Mutating a minibinder against a Rhodomicrobium response regulator receiver

The target is a response regulator receiver from Rhodomicrobium, possibly one domain of a larger protein.

Target sequence: MRASLPTEPASERDDLKAENPIEGVRVFFVEDEVLVAMLMEDFLEELGCVVAASAHRVGAALQKIEQVKFDVAVLDINVAGETVTPVAEELERRSIPFIFASGYCGNVLDDRFAGRPLLIKPFGQADLAAALLKALAKPAE

Its site has a hydrophobic middle, formed by the helical residues V34, L35, V36, M38, L39 and F43, beside a loop carrying K121, P122 and F123. Acidic residues flank this patch: D32 and E33 at one end, D42 and E46 at the other.

The starting binder has 66 residues: QRRRRRKIYRALYLLQMEKGKKITKEEVEAVEEAEGDEELLEAFKKLFPDDPELAEEIFRRVVLGQ

A model of the two together, with the target as the first chain:
Amino acid sequence: MRASLPTEPASERDDLKAENPIEGVRVFFVEDEVLVAMLMEDFLEELGCVVAASAHRVGAALQKIEQVKFDVAVLDINVAGETVTPVAEELERRSIPFIFASGYCGNVLDDRFAGRPLLIKPFGQADLAAALLKALAKPAE
Amino acid sequence: QRRRRRKIYRALYLLQMEKGKKITKEEVEAVEEAEGDEELLEAFKKLFPDDPELAEEIFRRVVLGQ
Repeated sequence: MRASLPTEPASERDDLKAENPIEGVRVFFVEDEVLVAMLMEDFLEELGCVVAASAHRVGAALQKIEQVKFDVAVLDINVAGETVTPVAEELERRSIPFIFASGYCGNVLDDRFAGRPLLIKPFGQADLAAALLKALAKPAE
Repeated sequence: QRRRRRKIYRALYLLQMEKGKKITKEEVEAVEEAEGDEELLEAFKKLFPDDPELAEEIFRRVVLGQ
């Protein structure tokens, strides 16, 4: 058994703990459930994010995308009985990162969106932060 | 407090999913007006009158951490 390695001095790394990579990130979210929307706002505020806008329906979301600047989106897969697919397609066209949220185990995402982070409701603040960071990560690196 | 508000919202969401009831924003705001745990528990029970035992179970588990 290897009992000895590695030993690294604690002072060698300028770890990213002093940075908040999500601080000031402008978030747009699409969610029709009032409780989830309220939780989302609360989590985003505590994380230091900015709630740039939100929408409760697909059509309103498409309008907001044209009107508001933001860095990342959170999309409920099913919004008031409609799939969020048109919103996801518009965000892809604009090269804006996004993640999905789902209240179902049985929801089926289009294969085009495979690999996007997915949050299962009810999710916690740490889950949201991790998914946002993953979505904001640089491609290929 | 923010942590207490998050626990309240999470508990209400779980009850909403279990009972198939959609809670309105006005109902959430009314629940938030409760002062202290006893009033809050009664507000939960009033929102879910068909199953007050489940409302209490979820409240104690999620809001009180019991």

The binder's first helix lays R6, Y9 and Y13 along the site, and the following loop and second helix add further contacts. Every structure here is computed, and every statement about binding rests on a prediction, not a measurement. Each mutant is made from, and compared with, the best design so far, called the baseline. Mutations are always in the binder.

What does I23P do to binding?

Result: It is predicted to weaken binding, and the baseline stays. Binder I23 sits in the loop after the first helix and rests against target L35. With proline there, the binder cannot be placed reliably. Proline restricts the backbone, so it may distort the loop.

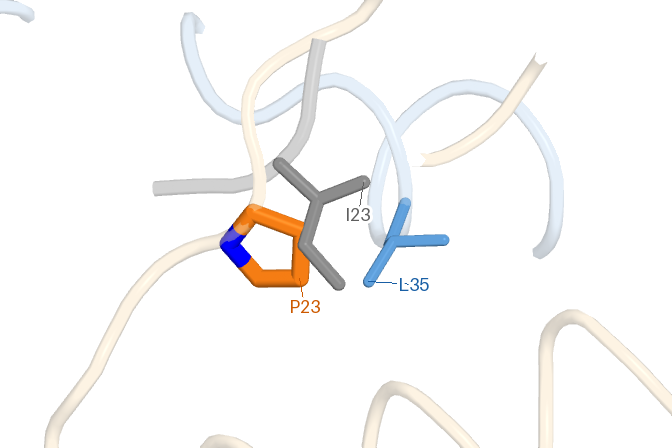
I23P beside target L35, with the old side chain in gray, the new one in orange and the target's residues in blue. These views use one predicted model apiece and draw its polar contacts as dashes; the text counts only contacts that most of the models share.

How does T24I affect the binding of the binder?

Result: Predicted binding is essentially unchanged, and the mutation is not kept. Threonine and isoleucine both merely graze target V34 from this loop position, so the greasier side chain appears to find little to bury itself against. Elsewhere, binder R10 loses its hydrogen bond to the backbone of target P122.

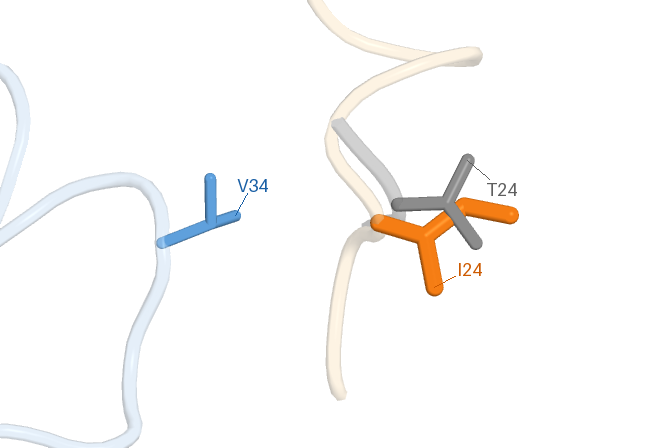
T24I beside target V34.

Is binding lower or higher after Y9K, R10E and Y13F together?

Result: Much higher, by prediction, and this mutant becomes the baseline. All three positions lie in the first helix. Binder K9 keeps the tyrosine's contacts with target L35, M38 and L39 and adds a salt bridge to D42. Lysine suits such a boundary, with a hydrocarbon stem for the patch and a positive tip for its acidic edge. Binder E10 lies against target L39 and F43, whereas the arginine contacted P122. Binder F13 keeps the ring's contacts with target L35, V36, K121 and P122 and adds L39.

Nearby, binder M17 gains contact with target K121, binder R5 loses its salt bridge to target D42, and binder R6 lets go of target L39 and Q125. Because the mutations arrive together, none can take sole credit.

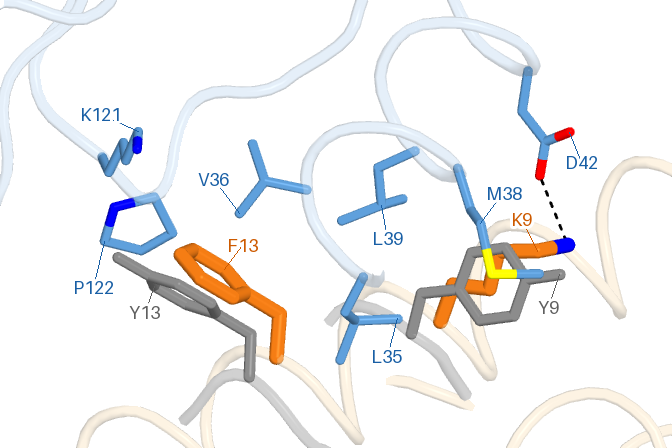
Y13F and Y9K with target L35, V36, M38, L39, D42, K121 and P122.

Do Q16R and K22R make this a better or a worse binder?

Result: A better binder in the prediction, and both are carried forward. In the first helix, binder Q16 offers target E33 a hydrogen bond, while R16 lies against it and forms a salt bridge. In the loop, binder K22 only brushes target E33 in the baseline, while R22 settles against it and pairs with target D32. Binder L12 also picks up contact with target L35. Arginine's long reach and broad charged group plausibly suit this acidic pair, though the two contributions cannot be separated.

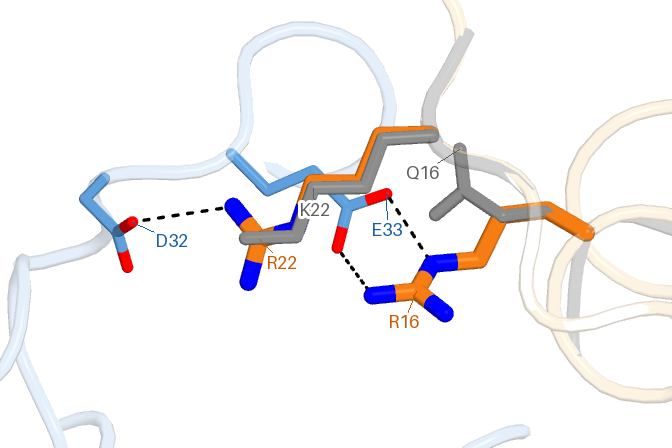
Q16R and K22R with target D32 and E33, the old binder laid onto the new pose.

What does M17V do to binding?

Result: Nothing notable; predicted binding holds steady, and the baseline keeps methionine. Binder M17, in the first helix, touches target Y104 and K121. The shorter valine reaches only Y104, which suggests that the K121 contact is dispensable here.

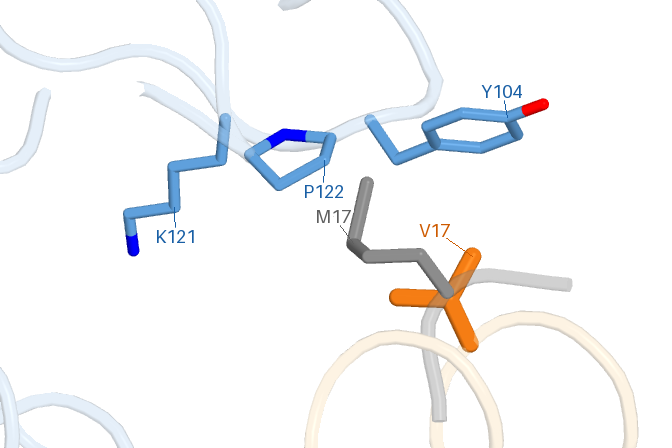
M17V with target Y104, K121 and P122.

How do E10K, L12I and L14F affect binding?

Result: They greatly impair predicted binding and are dropped. In the baseline's first helix, E10 meets target L39 and F43, L12 meets target L35, and L14 meets target P122. The mutant has no dependable placement, so its contacts cannot show whether the charge reversal, the altered branching or the larger ring is responsible.

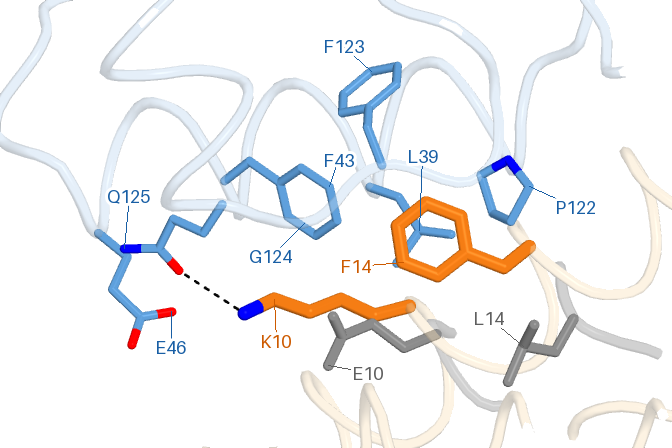
E10K and L14F with target residues including L39, F43, E46 and P122.

Is binding lower or higher after K7I, E10D and L14E?

Result: Lower, as computed, so the baseline stands. Of these first-helix positions, 7 makes no lasting target contact with either side chain. Binder D10 only skims target L39 and F43, where the longer glutamate sits snugly, and E14 lacks the leucine's contact with target P122. Binder I23 also loses target L35, while binder R6 gains target L39. Shortening position 10 may loosen the fit, but this mutant does not isolate that effect.

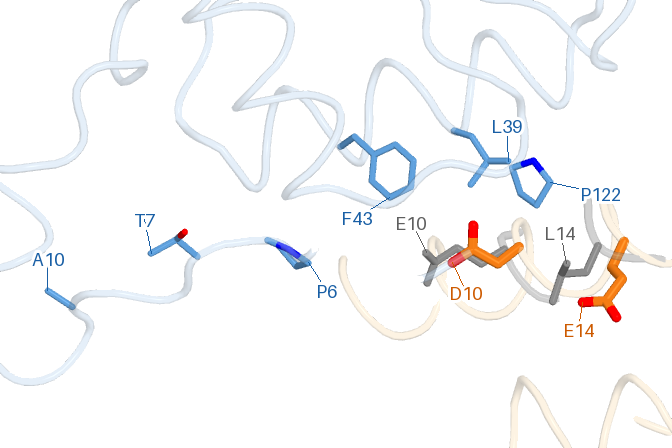
E10D and L14E with target residues including L39, F43 and P122.

Do K25R and A43V give a better or a worse binder?

Result: A worse one, according to the prediction, and neither is kept. Binder K25, in the second helix, lies against target V34 and M38, while arginine retains only V34. Binder position 43, in the third helix, has no consistent target contact before or after. The cost could come from losing M38, or from an effect on the binder's own fold, since valine is less comfortable in a helix than alanine.

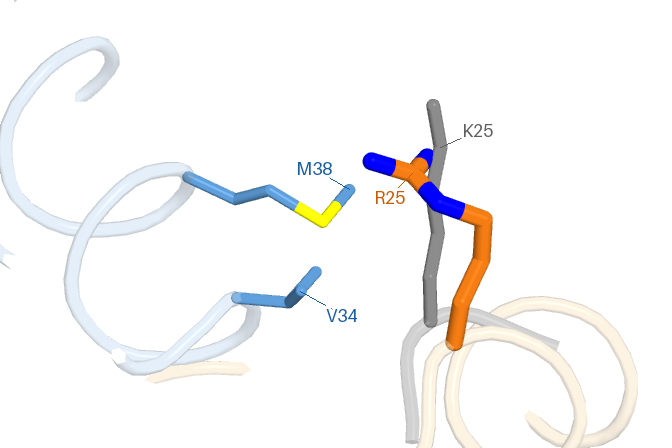
K25R with target V34 and M38.

What does R3N do to binding?

Result: Modelled binding stays about the same, and so the baseline is retained. Binder R3, near the start of the first helix, has no stable partner on the target, and asparagine only grazes target E46. This positive charge seems to contribute little.

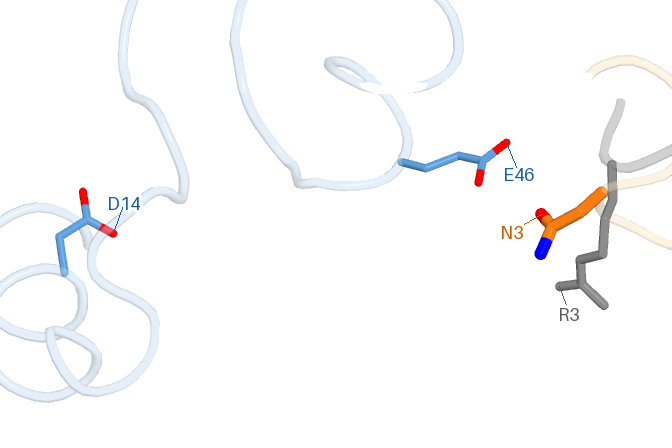
R3N with target D14 and E46.

How do M17V and I23L affect binding?

Result: They leave predicted binding about where it is and are not adopted. Binder V17 loses the methionine's contacts with target Y104 and K121. In the loop, L23 only brushes target V34 and L35, where isoleucine rests against L35. Meanwhile, binder R22 gains a salt bridge to target E33 and binder V28 gains contact with target L35, which may offset the losses. That leucine is tolerated here suggests the earlier trouble with I23P lies more in backbone shape than in a lost contact.

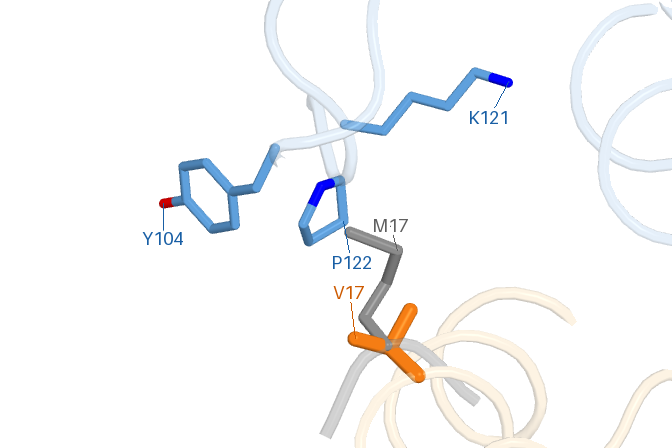
M17V with target Y104, K121 and P122.

Is binding lower or higher after K7T, L12A and F13A?

Result: Far lower in the prediction, and the mutant is discarded. Binder K7 has no regular target contact, but L12 covers target L35, and F13 spans target L35, V36, L39, K121 and P122. No trustworthy bound arrangement emerges for the mutant. Stripping two large hydrophobic side chains from the first helix is the likely cause, although their separate shares are unknown.

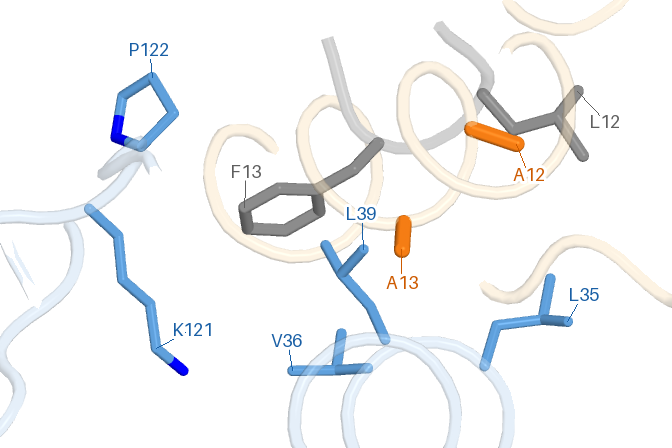
F13A and L12A with target L35, V36, L39, K121 and P122.

Does R6P make this a better or a worse binder?

Result: A worse binder, as modelled, so arginine stays. Binder R6 lies along target D42, F43 and E46 and forms a salt bridge with E46. Proline still touches D42 and E46 but loses both F43 and the charge pair. Binder F13 also trades target L35 for F123. Lacking a backbone amide hydrogen, proline may disturb the first helix as well.

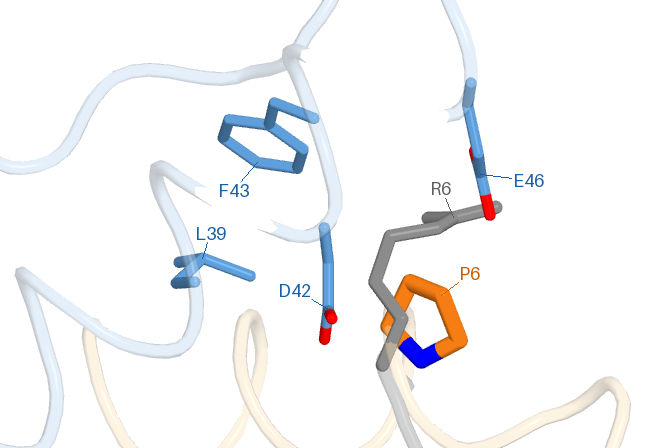
R6P with target L39, D42, F43 and E46.

What do R3H, R6K and E10P do to binding?

Result: They are predicted to weaken it greatly and are not kept. Binder position 3 still has no settled contact. Binder K6 preserves the salt bridge to target E46 but loses arginine's close fit against D42, F43 and E46. Binder P10 keeps target L39 but not F43, and binder L12 and I23 both come off target L35. A proline within the first helix and the uncovering of target F43 are plausible causes, neither tested alone here.

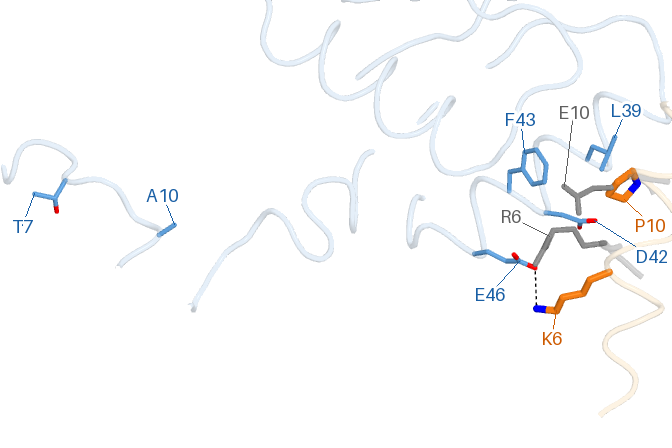
R6K and E10P with target residues including L39, D42, F43 and E46.

How do L12K and R16F affect binding?

Result: They severely impair computed binding, and the baseline is unchanged. Binder L12 normally meets target L35, and binder R16 pairs with target E33. The mutant's position on the target is uncertain, so any explanation is an inference: one mutation puts a charge opposite a hydrophobic residue, and the other puts an uncharged ring opposite an acid.

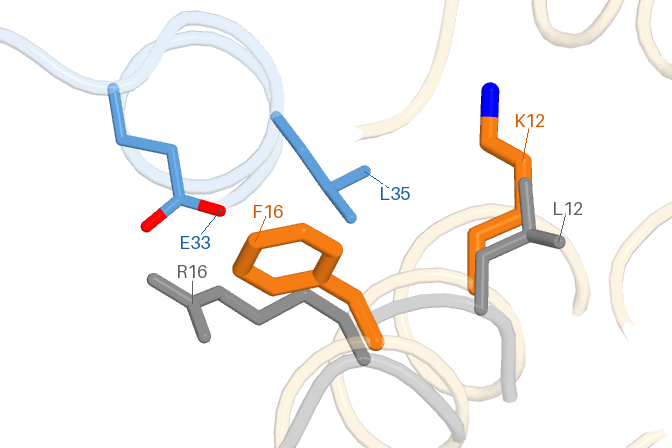
R16F and L12K with target E33 and L35, the mutant laid onto the earlier design's pose.

Is binding lower or higher after L14E alone?

Result: Higher, by prediction, and this mutant becomes the baseline. Binder E14 lies against target P122, as leucine does. Binder F13 shifts from target L35 to F123, while binder V28 gains L35. These contacts do not clearly explain the improvement. It does suggest that the earlier loss with K7I, E10D and L14E comes from one of the other two mutations, or from the combination.

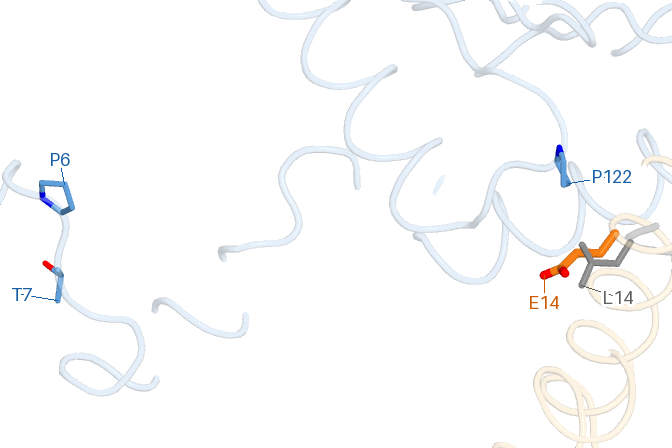
L14E with target P6, T7 and P122.

Do M17V and A43V give a better or a worse binder?

Result: A worse binder is predicted, and both are dropped. In this baseline, binder M17 touches target G103, K121 and P122, and valine loses G103. Binder position 43 again makes no persistent target contact. M17V is neutral on the previous baseline and both mutants containing A43V fare worse, so suspicion falls on A43V. However, it is never tested alone, and methionine may matter more now that E14 is present.

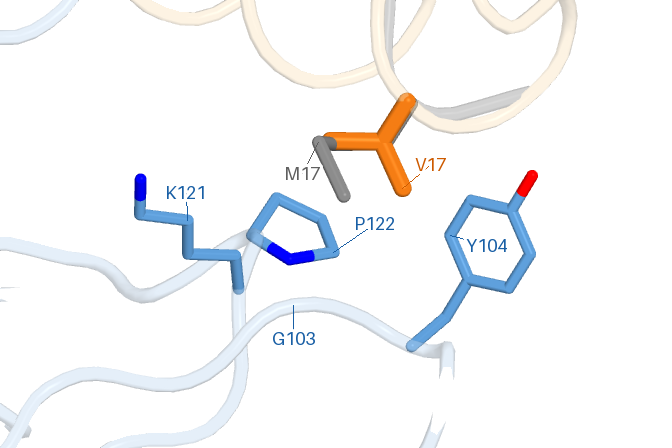
M17V with target G103, Y104, K121 and P122.

The best design overall carries Y9K, R10E, Y13F, L14E, Q16R and K22R. It is predicted to bind far better than the starting binder, and its interface is modelled with confidence.

Final sequence: QRRRRRKIKEALFELRMEKGKRITKEEVEAVEEAEGDEELLEAFKKLFPDDPELAEEIFRRVVLGQ

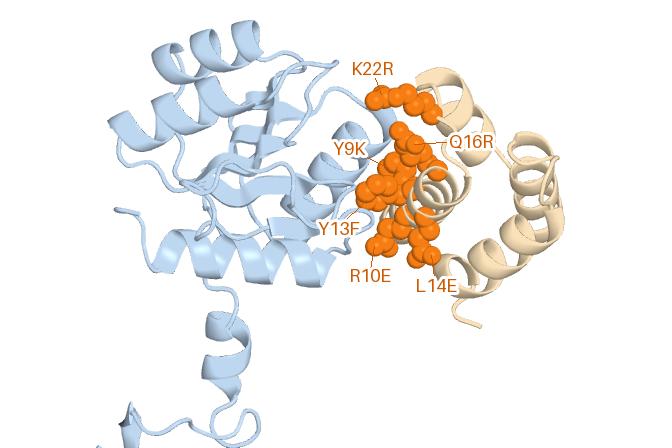
The whole final complex, with the target in pale blue, the binder in pale orange and the side chains that differ from the start as orange spheres.

For this target, the predictions favor an unbroken helix that covers the hydrophobic patch and presents positive charges to the acids at either end. In the middle, they favor phenylalanine at binder position 13, against target V36, L39 and the K121 to F123 loop, and leucine at binder position 12, against target L35. Binder I23, K25 and V28 extend this cover over target V34, L35 and M38. At the edges, long basic side chains do well: binder R6 pairs with target E46, K9 with target D42, R16 with target E33 and R22 with target D32. Positive charge is not favored everywhere, since the best design has glutamate at binder position 10, over target L39 and F43, and at position 14, beside target P122.

Binder positions 3 and 24 tolerate the mutations tried. The predictions disfavor proline in the first helix or at loop position 23. On the less direct evidence of combined mutations, they also argue against shrinking binder L12 and F13, placing a charge at 12, removing the charge at 16, replacing E10 or introducing valine at 43.